Reading a nanobody interface, mutation by mutation

A phenylalanine stands among lysines and glutamates on the helical face of our target, a stress-response A/B barrel domain-containing protein from Alphaproteobacteria. Every structure and binding outcome here is computed, not measured.

Target: MINHIVLFKFKESLSLQDIDHLFTQIRKLSEFFPGIQNFSWGPNNSSYGLNRGFEYALFLQFDSEETRKQYGAHPLNEEISEKIVRPALENGLESSLVVDFETV

Starting nanobody: QVQLVESGGGLVQAGGSLRLSCAASGSISSFLFMGWYRQAPGKQRELVAAIASDGRTKYADSVKGRFTLSRDNAKNTVYLQMNSLKPEDTAVYYCNVSGEHDYWGQGTQVTVSS

Predicted structure:
């Protein structure tokens, strides 16, 4: 299993409805890949104050490297990125942070 | 602004067939997902079938092999062919189109009698 974590800094002008809609589109995309599991997202609720302005997180798991490659290269993933995600980010790609890891 | 109009629902005997259609009015220059959800009384709305803009389809396990989703891009219309209908398919069926915005139809009743 490959764990996929994405952190986001959204523009302050985005409504909660806009944010919910954004993650709904990502969830719908992920559901077309049988090798993707455990999609979840939510706002930061850590009390440490160490989130560096990243107030939202997304989590999902790929069952294989092949599933990750198919998802990452998919035209719908690129379309969601260009039309929905990137316009929502405070400072473009600097406002997203991606970490992938396998459980040791 | 997009408006969705469902049609094709009704009463049918178990084992019968119905074809639902959902016509979109207004400008759908692009979408990410189109499809059908259903809601039976006292239950949550659930996915029945969806098609992504790239043509990939997804079906609920309960309808695989019985229902077929298709799309006519020239008419901005999606269809749900429902064969071998069962009483548990009784629900209000809703068309959904999503992308930058999320659009829902008002629903069409499907009733399958035993």

Numbering runs sequentially along each chain, not by an antibody scheme. All mutations are in the binder and are judged against the baseline, the best design so far, which stays unless replaced.

1. Problem: Binder F31 in CDR1 grazes target E79, while R56 in CDR2 contacts target F32 and F33 and hydrogen-bonds to the former's backbone. Is F31L/R56S worth pursuing? Solution: Not for binding, which is predicted to stay about the same. L31 makes no lasting contact and S56 keeps only target F32, suggesting that neither original side chain is essential.

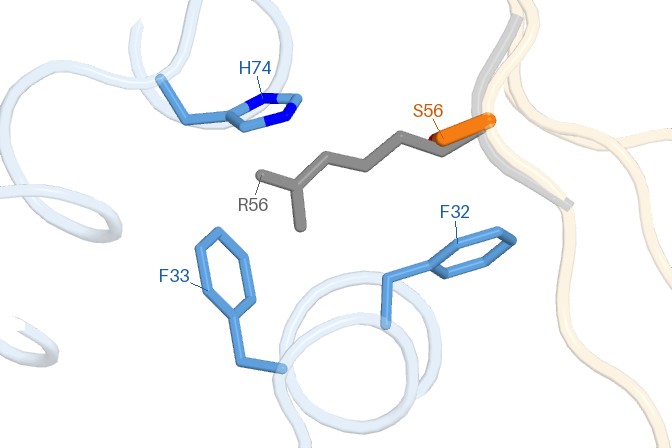
R56S beside target F32, F33 and H74, with the old side chain gray, the new one orange and target residues blue. Here and below, any dashes link polar atoms that lie close in one sampled model; only those that persist from model to model count as bonds in the text.

2. Problem: L32 in CDR1 touches target Q25, E79 and I80; S98 in CDR3 hydrogen-bonds to target Q25 and K28. Does L32Y/S98D strengthen or weaken binding? Solution: It is predicted to strengthen it, and becomes the baseline. The larger Y32 also reaches target L76 and I84, while D98 forms a salt bridge with target K28 and hydrogen bonds with H21 and Q25. Wider burial and charge pairing may both contribute.

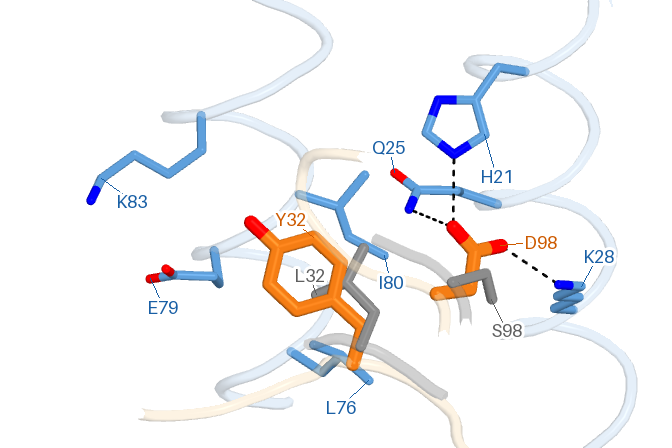
L32Y/S98D with target H21, Q25, K28, L76, E79 and I80.

3. Problem: Binder D98 engages target H21, Q25 and K28. How does D98E alter the interaction? Solution: The predicted interaction is greatly diminished, and no reliable pose emerges. The charge is preserved, so the extra methylene probably misplaces the carboxylate.

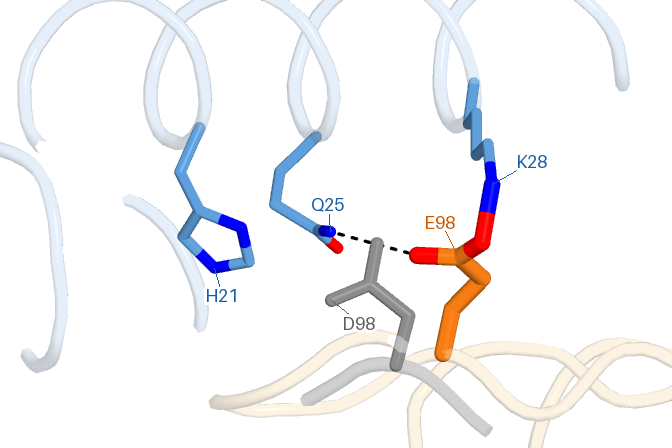
D98E with target H21, Q25 and K28.

4. Problem: D102 in CDR3 rests against target H21. Is D102S a gain-of-binding mutation? Solution: Yes, it gains predicted binding and joins the baseline. S102 only brushes that histidine, but the backbones of binder G99 and E100 regain hydrogen bonds to it, as D98 loses its own. A smaller, neutral residue may let the loop settle.

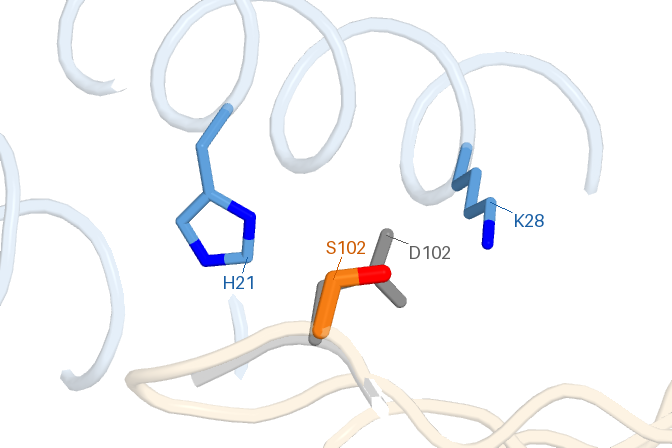
D102S with target H21 and K28.

5. Problem: E100 in CDR3 forms a salt bridge with target K83 but lies near the like-charged target E79. Is E100Q worth pursuing? Solution: Not for binding; the prediction is essentially unchanged. Q100 keeps the K83 contact and a backbone hydrogen bond to target H21. Losing an attraction and a repulsion together may even out.

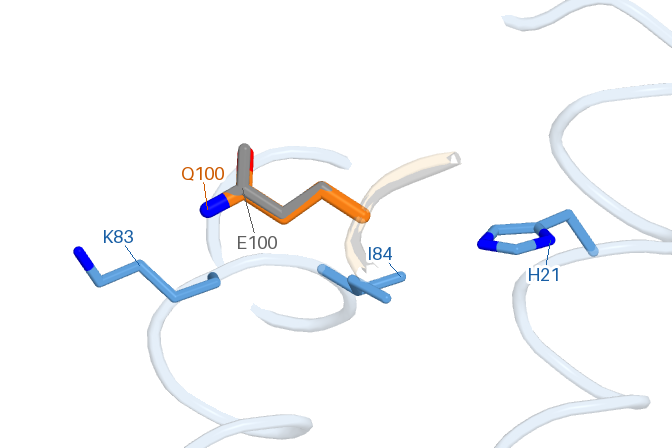
E100Q with target H21, K83 and I84.

6. Problem: Binder F33 in CDR1 nestles against target K28, L29, F32 and L76; T57 in CDR2 skims target F32. Does F33I/T57W strengthen or weaken binding? Solution: It is predicted to weaken it severely, leaving no credible pose. Losing a central ring is a plausible cause, but the bulky tryptophan could also be responsible.

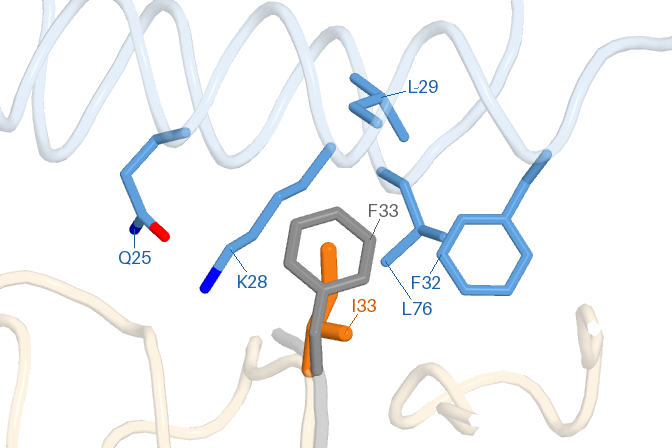
F33I with target Q25, K28, L29, F32 and L76.

7. Problem: Binder Y32 spans target Q25, L76, E79, I80 and I84; A50 in CDR2 grazes target F32. How does Y32G/A50Y alter the interaction? Solution: It is sharply diminished in the model. G32 retains only a glancing touch on target L76. Y50 contacts target F32 and hydrogen-bonds to E31 and the K28 backbone, but either fails to compensate or does harm itself.

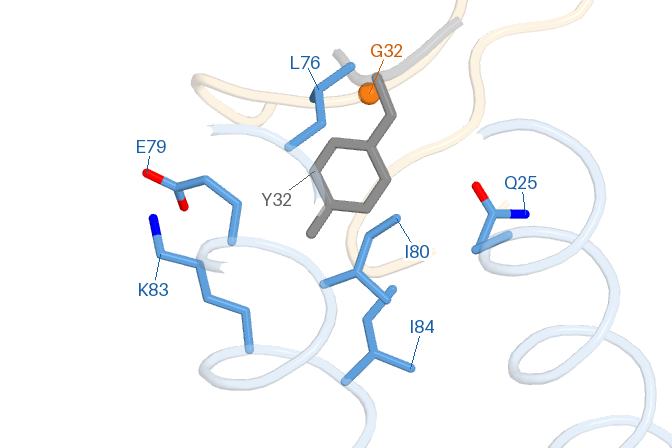
Y32G with target Q25, L76, E79, I80 and I84.

8. Problem: Binder D98 pairs with target K28 and hydrogen-bonds to Q25. Is the reversion D98S a gain of binding? Solution: No, it loses much predicted binding. Serine hydrogen-bonds to both residues but cannot form a salt bridge. Together with D98E, this suggests a need for both charge and short reach.

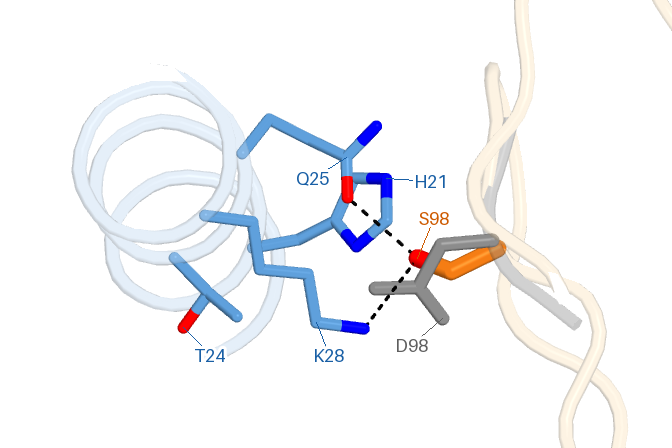
D98S with target H21, Q25 and K28.

9. Problem: Binder A50 has only slight contact with target F32. Is A50G worth pursuing? Solution: No, it is predicted to bind far worse. G50 keeps that contact, while binder Y32 loses target Q25 and binder F33 gains target I80. These shifts hardly explain the drop; perhaps alanine supports the nanobody's own structure.

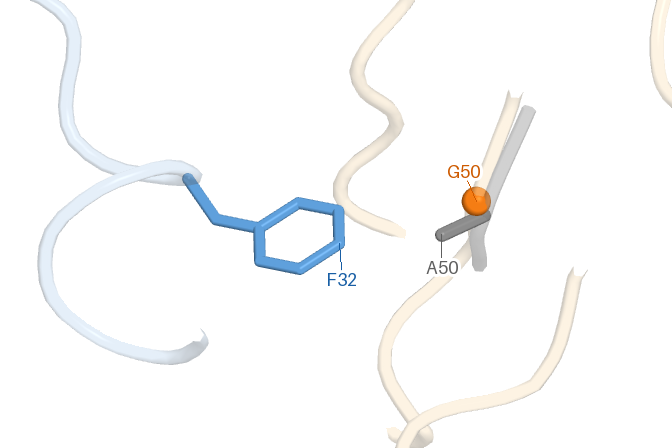
A50G beside target F32.

10. Problem: Binder Y32 covers the patch around target I80, and E100 pairs with target K83. Does Y32L/E100W strengthen or weaken binding? Solution: It is predicted to weaken it greatly, with no dependable pose. Leucine offers less surface and tryptophan may crowd CDR3; we cannot separate the two.

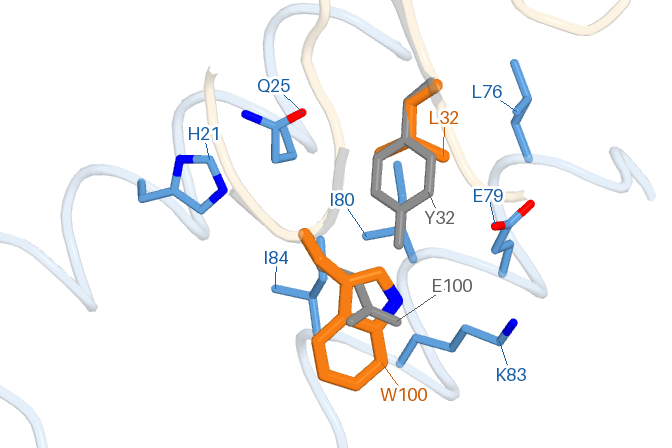
Y32L/E100W with target H21, L76, I80, K83 and I84.

11. Problem: Binder R56 leans on target F32 and F33. How does R56I alter the interaction? Solution: It leaves predicted binding about the same. I56 touches only target F32, so the arginine's charge and reach again seem dispensable.

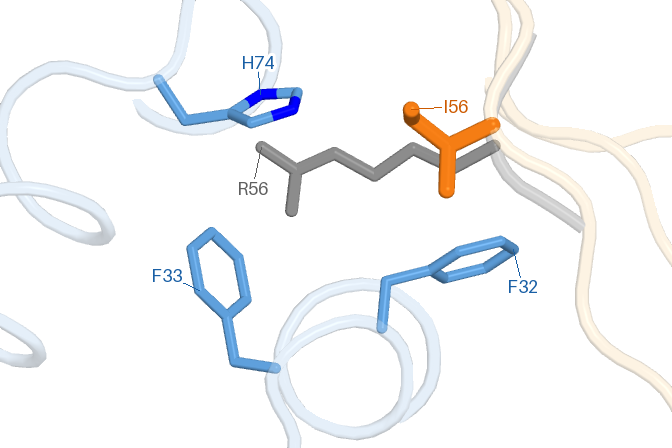
R56I with target F32, F33 and H74.

12. Problem: In CDR2, I51 and S53 lightly touch target F32 and L76, respectively. Is I51S/S53R a gain of binding? Solution: Yes, a predicted gain, and both enter the baseline. S51 remains marginal, while R53 lies along target L76 and forms a salt bridge with E79. Arginine's long stem and charged tip suit that pair, though its effect is not isolated.

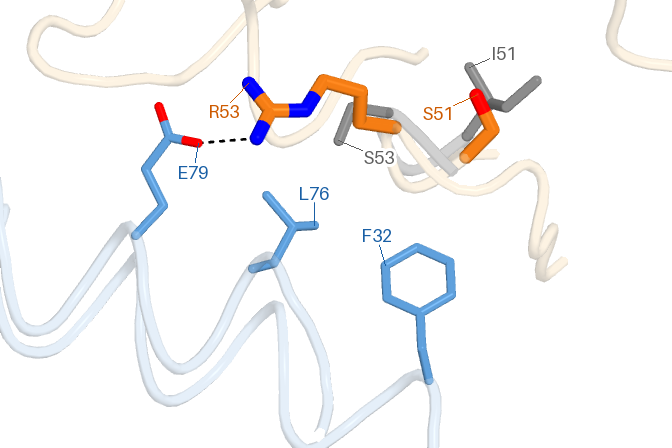
I51S/S53R with target F32, L76 and E79.

13. Problem: Binder Y32 meets target L76, E79, I80 and I84; A52 in CDR2 sits against target F32. Is Y32H/A52G worth pursuing? Solution: No, predicted binding is far worse, and the pose is uncertain. Both mutations remove nonpolar surface, and either could be costly.

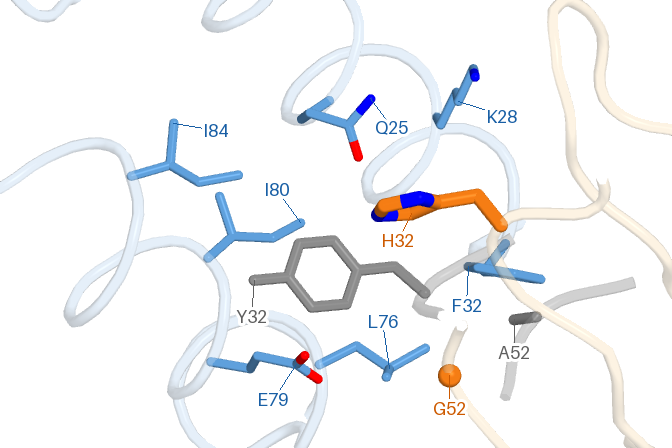
Y32H/A52G with target F32, L76, E79, I80 and I84.

14. Problem: Binder A52 abuts target F32, and D98 engages target Q25 and K28. Does A52T/D98T strengthen or weaken binding? Solution: It is predicted to weaken it markedly, with no trustworthy pose. Losing the charge at 98 may suffice, as D98S suggests, but T52 could also crowd the target's ring.

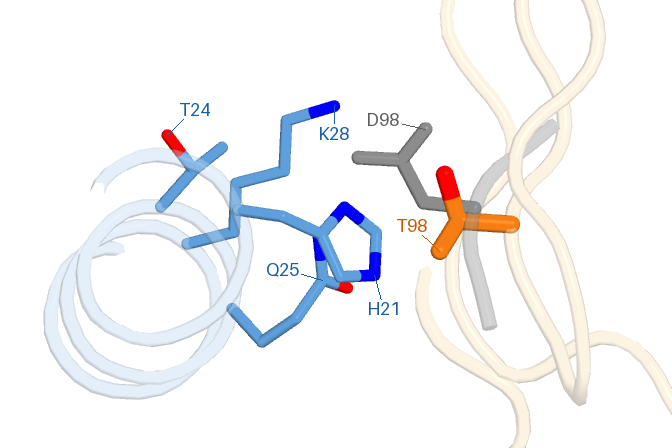
D98T laid onto the baseline's pose, with target H21, Q25 and K28.

15. Problem: Binder T57 and S102 only brush target F32 and H21, respectively. How does T57I/S102G alter the interaction? Solution: The computed interaction is greatly diminished, and no convincing pose remains. Such faint contacts do not explain the loss; altered loop shape is one possibility.

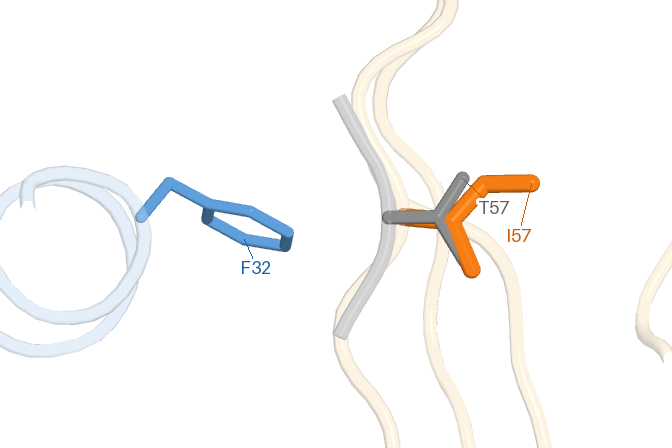
T57I laid onto the baseline's pose, beside target F32.

16. Problem: Binder F33 contacts target Q25, K28, L29, F32, L76 and I80; D54 in CDR2 hydrogen-bonds to target H74. Is F33Y/D54I a gain of binding? Solution: No, the predicted loss is large. Y33 hydrogen-bonds to the target backbone at Q25 and L29 but loses I80; I54 touches target P75 and bonds to H74 through its backbone. A hydroxyl may suit this largely nonpolar pocket poorly, though I54 may share the blame.

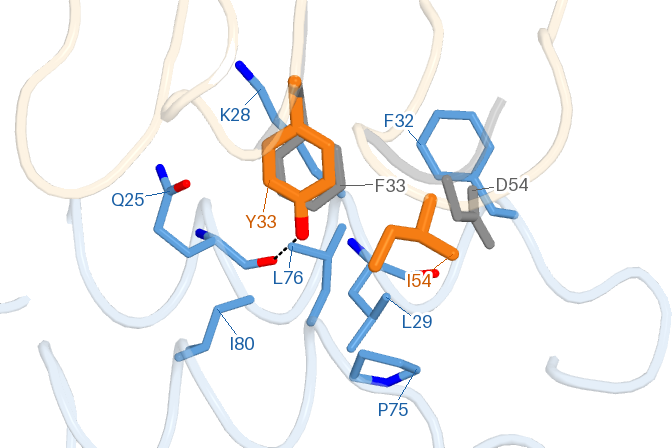
F33Y/D54I with target Q25, L29, F32, P75 and I80.

17. Problem: Binder D54 touches and hydrogen-bonds to target H74. Is D54F worth pursuing? Solution: No, it is predicted to bind worse. F54 trades H74 for target P75 and L76, while binder R53 loses L76 and binder K58 loses its salt bridge with target E31. A bulky residue here may unsettle its neighbours.

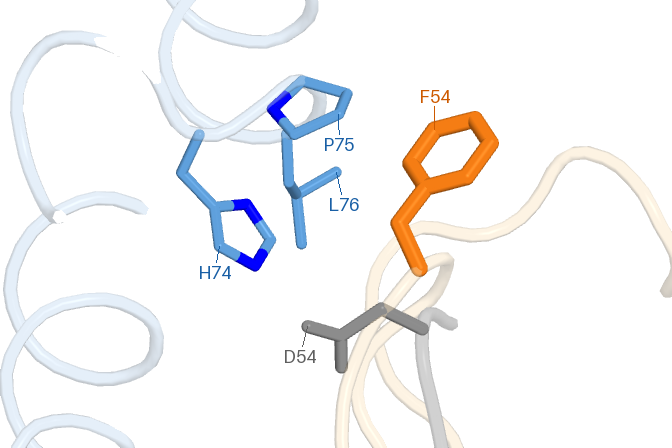
D54F with target H74, P75 and L76.

18. Problem: G55 in CDR2 has no persistent target contact, while R56 meets target F32 and F33 and hydrogen-bonds to the former's backbone. Does G55Y/R56G strengthen or weaken binding? Solution: It is predicted to strengthen it, and both mutations are kept. Y55 covers target H74, P75 and L76, G56 only skims target F32, and binder D54 lets go of target H74. The new ring plausibly helps, perhaps with glycine allowing the turn to adjust.

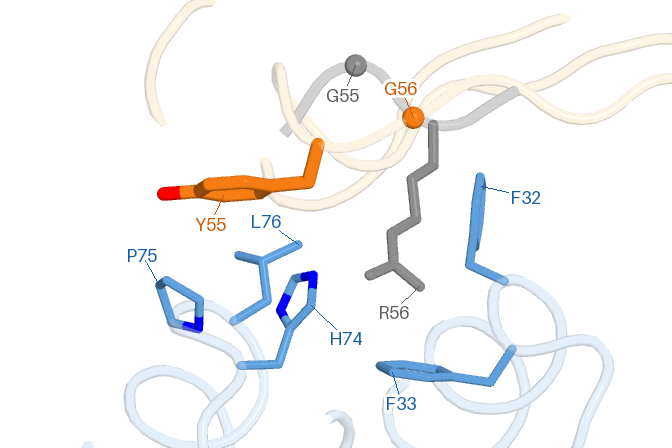
G55Y/R56G with target F32, F33, H74, P75 and L76.

The best design overall carries L32Y/I51S/S53R/G55Y/R56G/S98D/D102S. It has a confidently modelled interface and is predicted to bind far better than the start.

Final nanobody: QVQLVESGGGLVQAGGSLRLSCAASGSISSFYFMGWYRQAPGKQRELVAASARDYGTKYADSVKGRFTLSRDNAKNTVYLQMNSLKPEDTAVYYCNVDGEHSYWGQGTQVTVSS

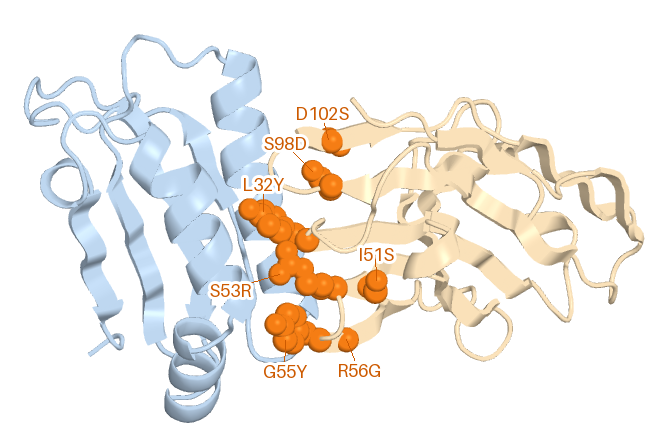
The final complex, with the target pale blue, the binder pale orange and side chains that differ from the start as orange spheres.

What does this target want? The predictions favor aromatic rings over its nonpolar patches: binder Y32 on target L76, I80 and I84, binder F33 against target L29 and F32, and binder Y55 across target H74 to L76. Around these they favor complementary charges: binder R53 for target E79, binder K58 for target E31 and, most clearly, a short acidic side chain at binder 98 for target K28. Binder N96 adds a hydrogen bond to that lysine, and serine is preferred to aspartate at binder 102.

Binder 56 appears tolerant, and 100 accepts glutamine. The predictions argue against lengthening or neutralizing D98, and against glycine at 50 or phenylalanine at 54. Replacing Y32, F33, A52 or T57 also looks risky, although that evidence comes only from paired mutations.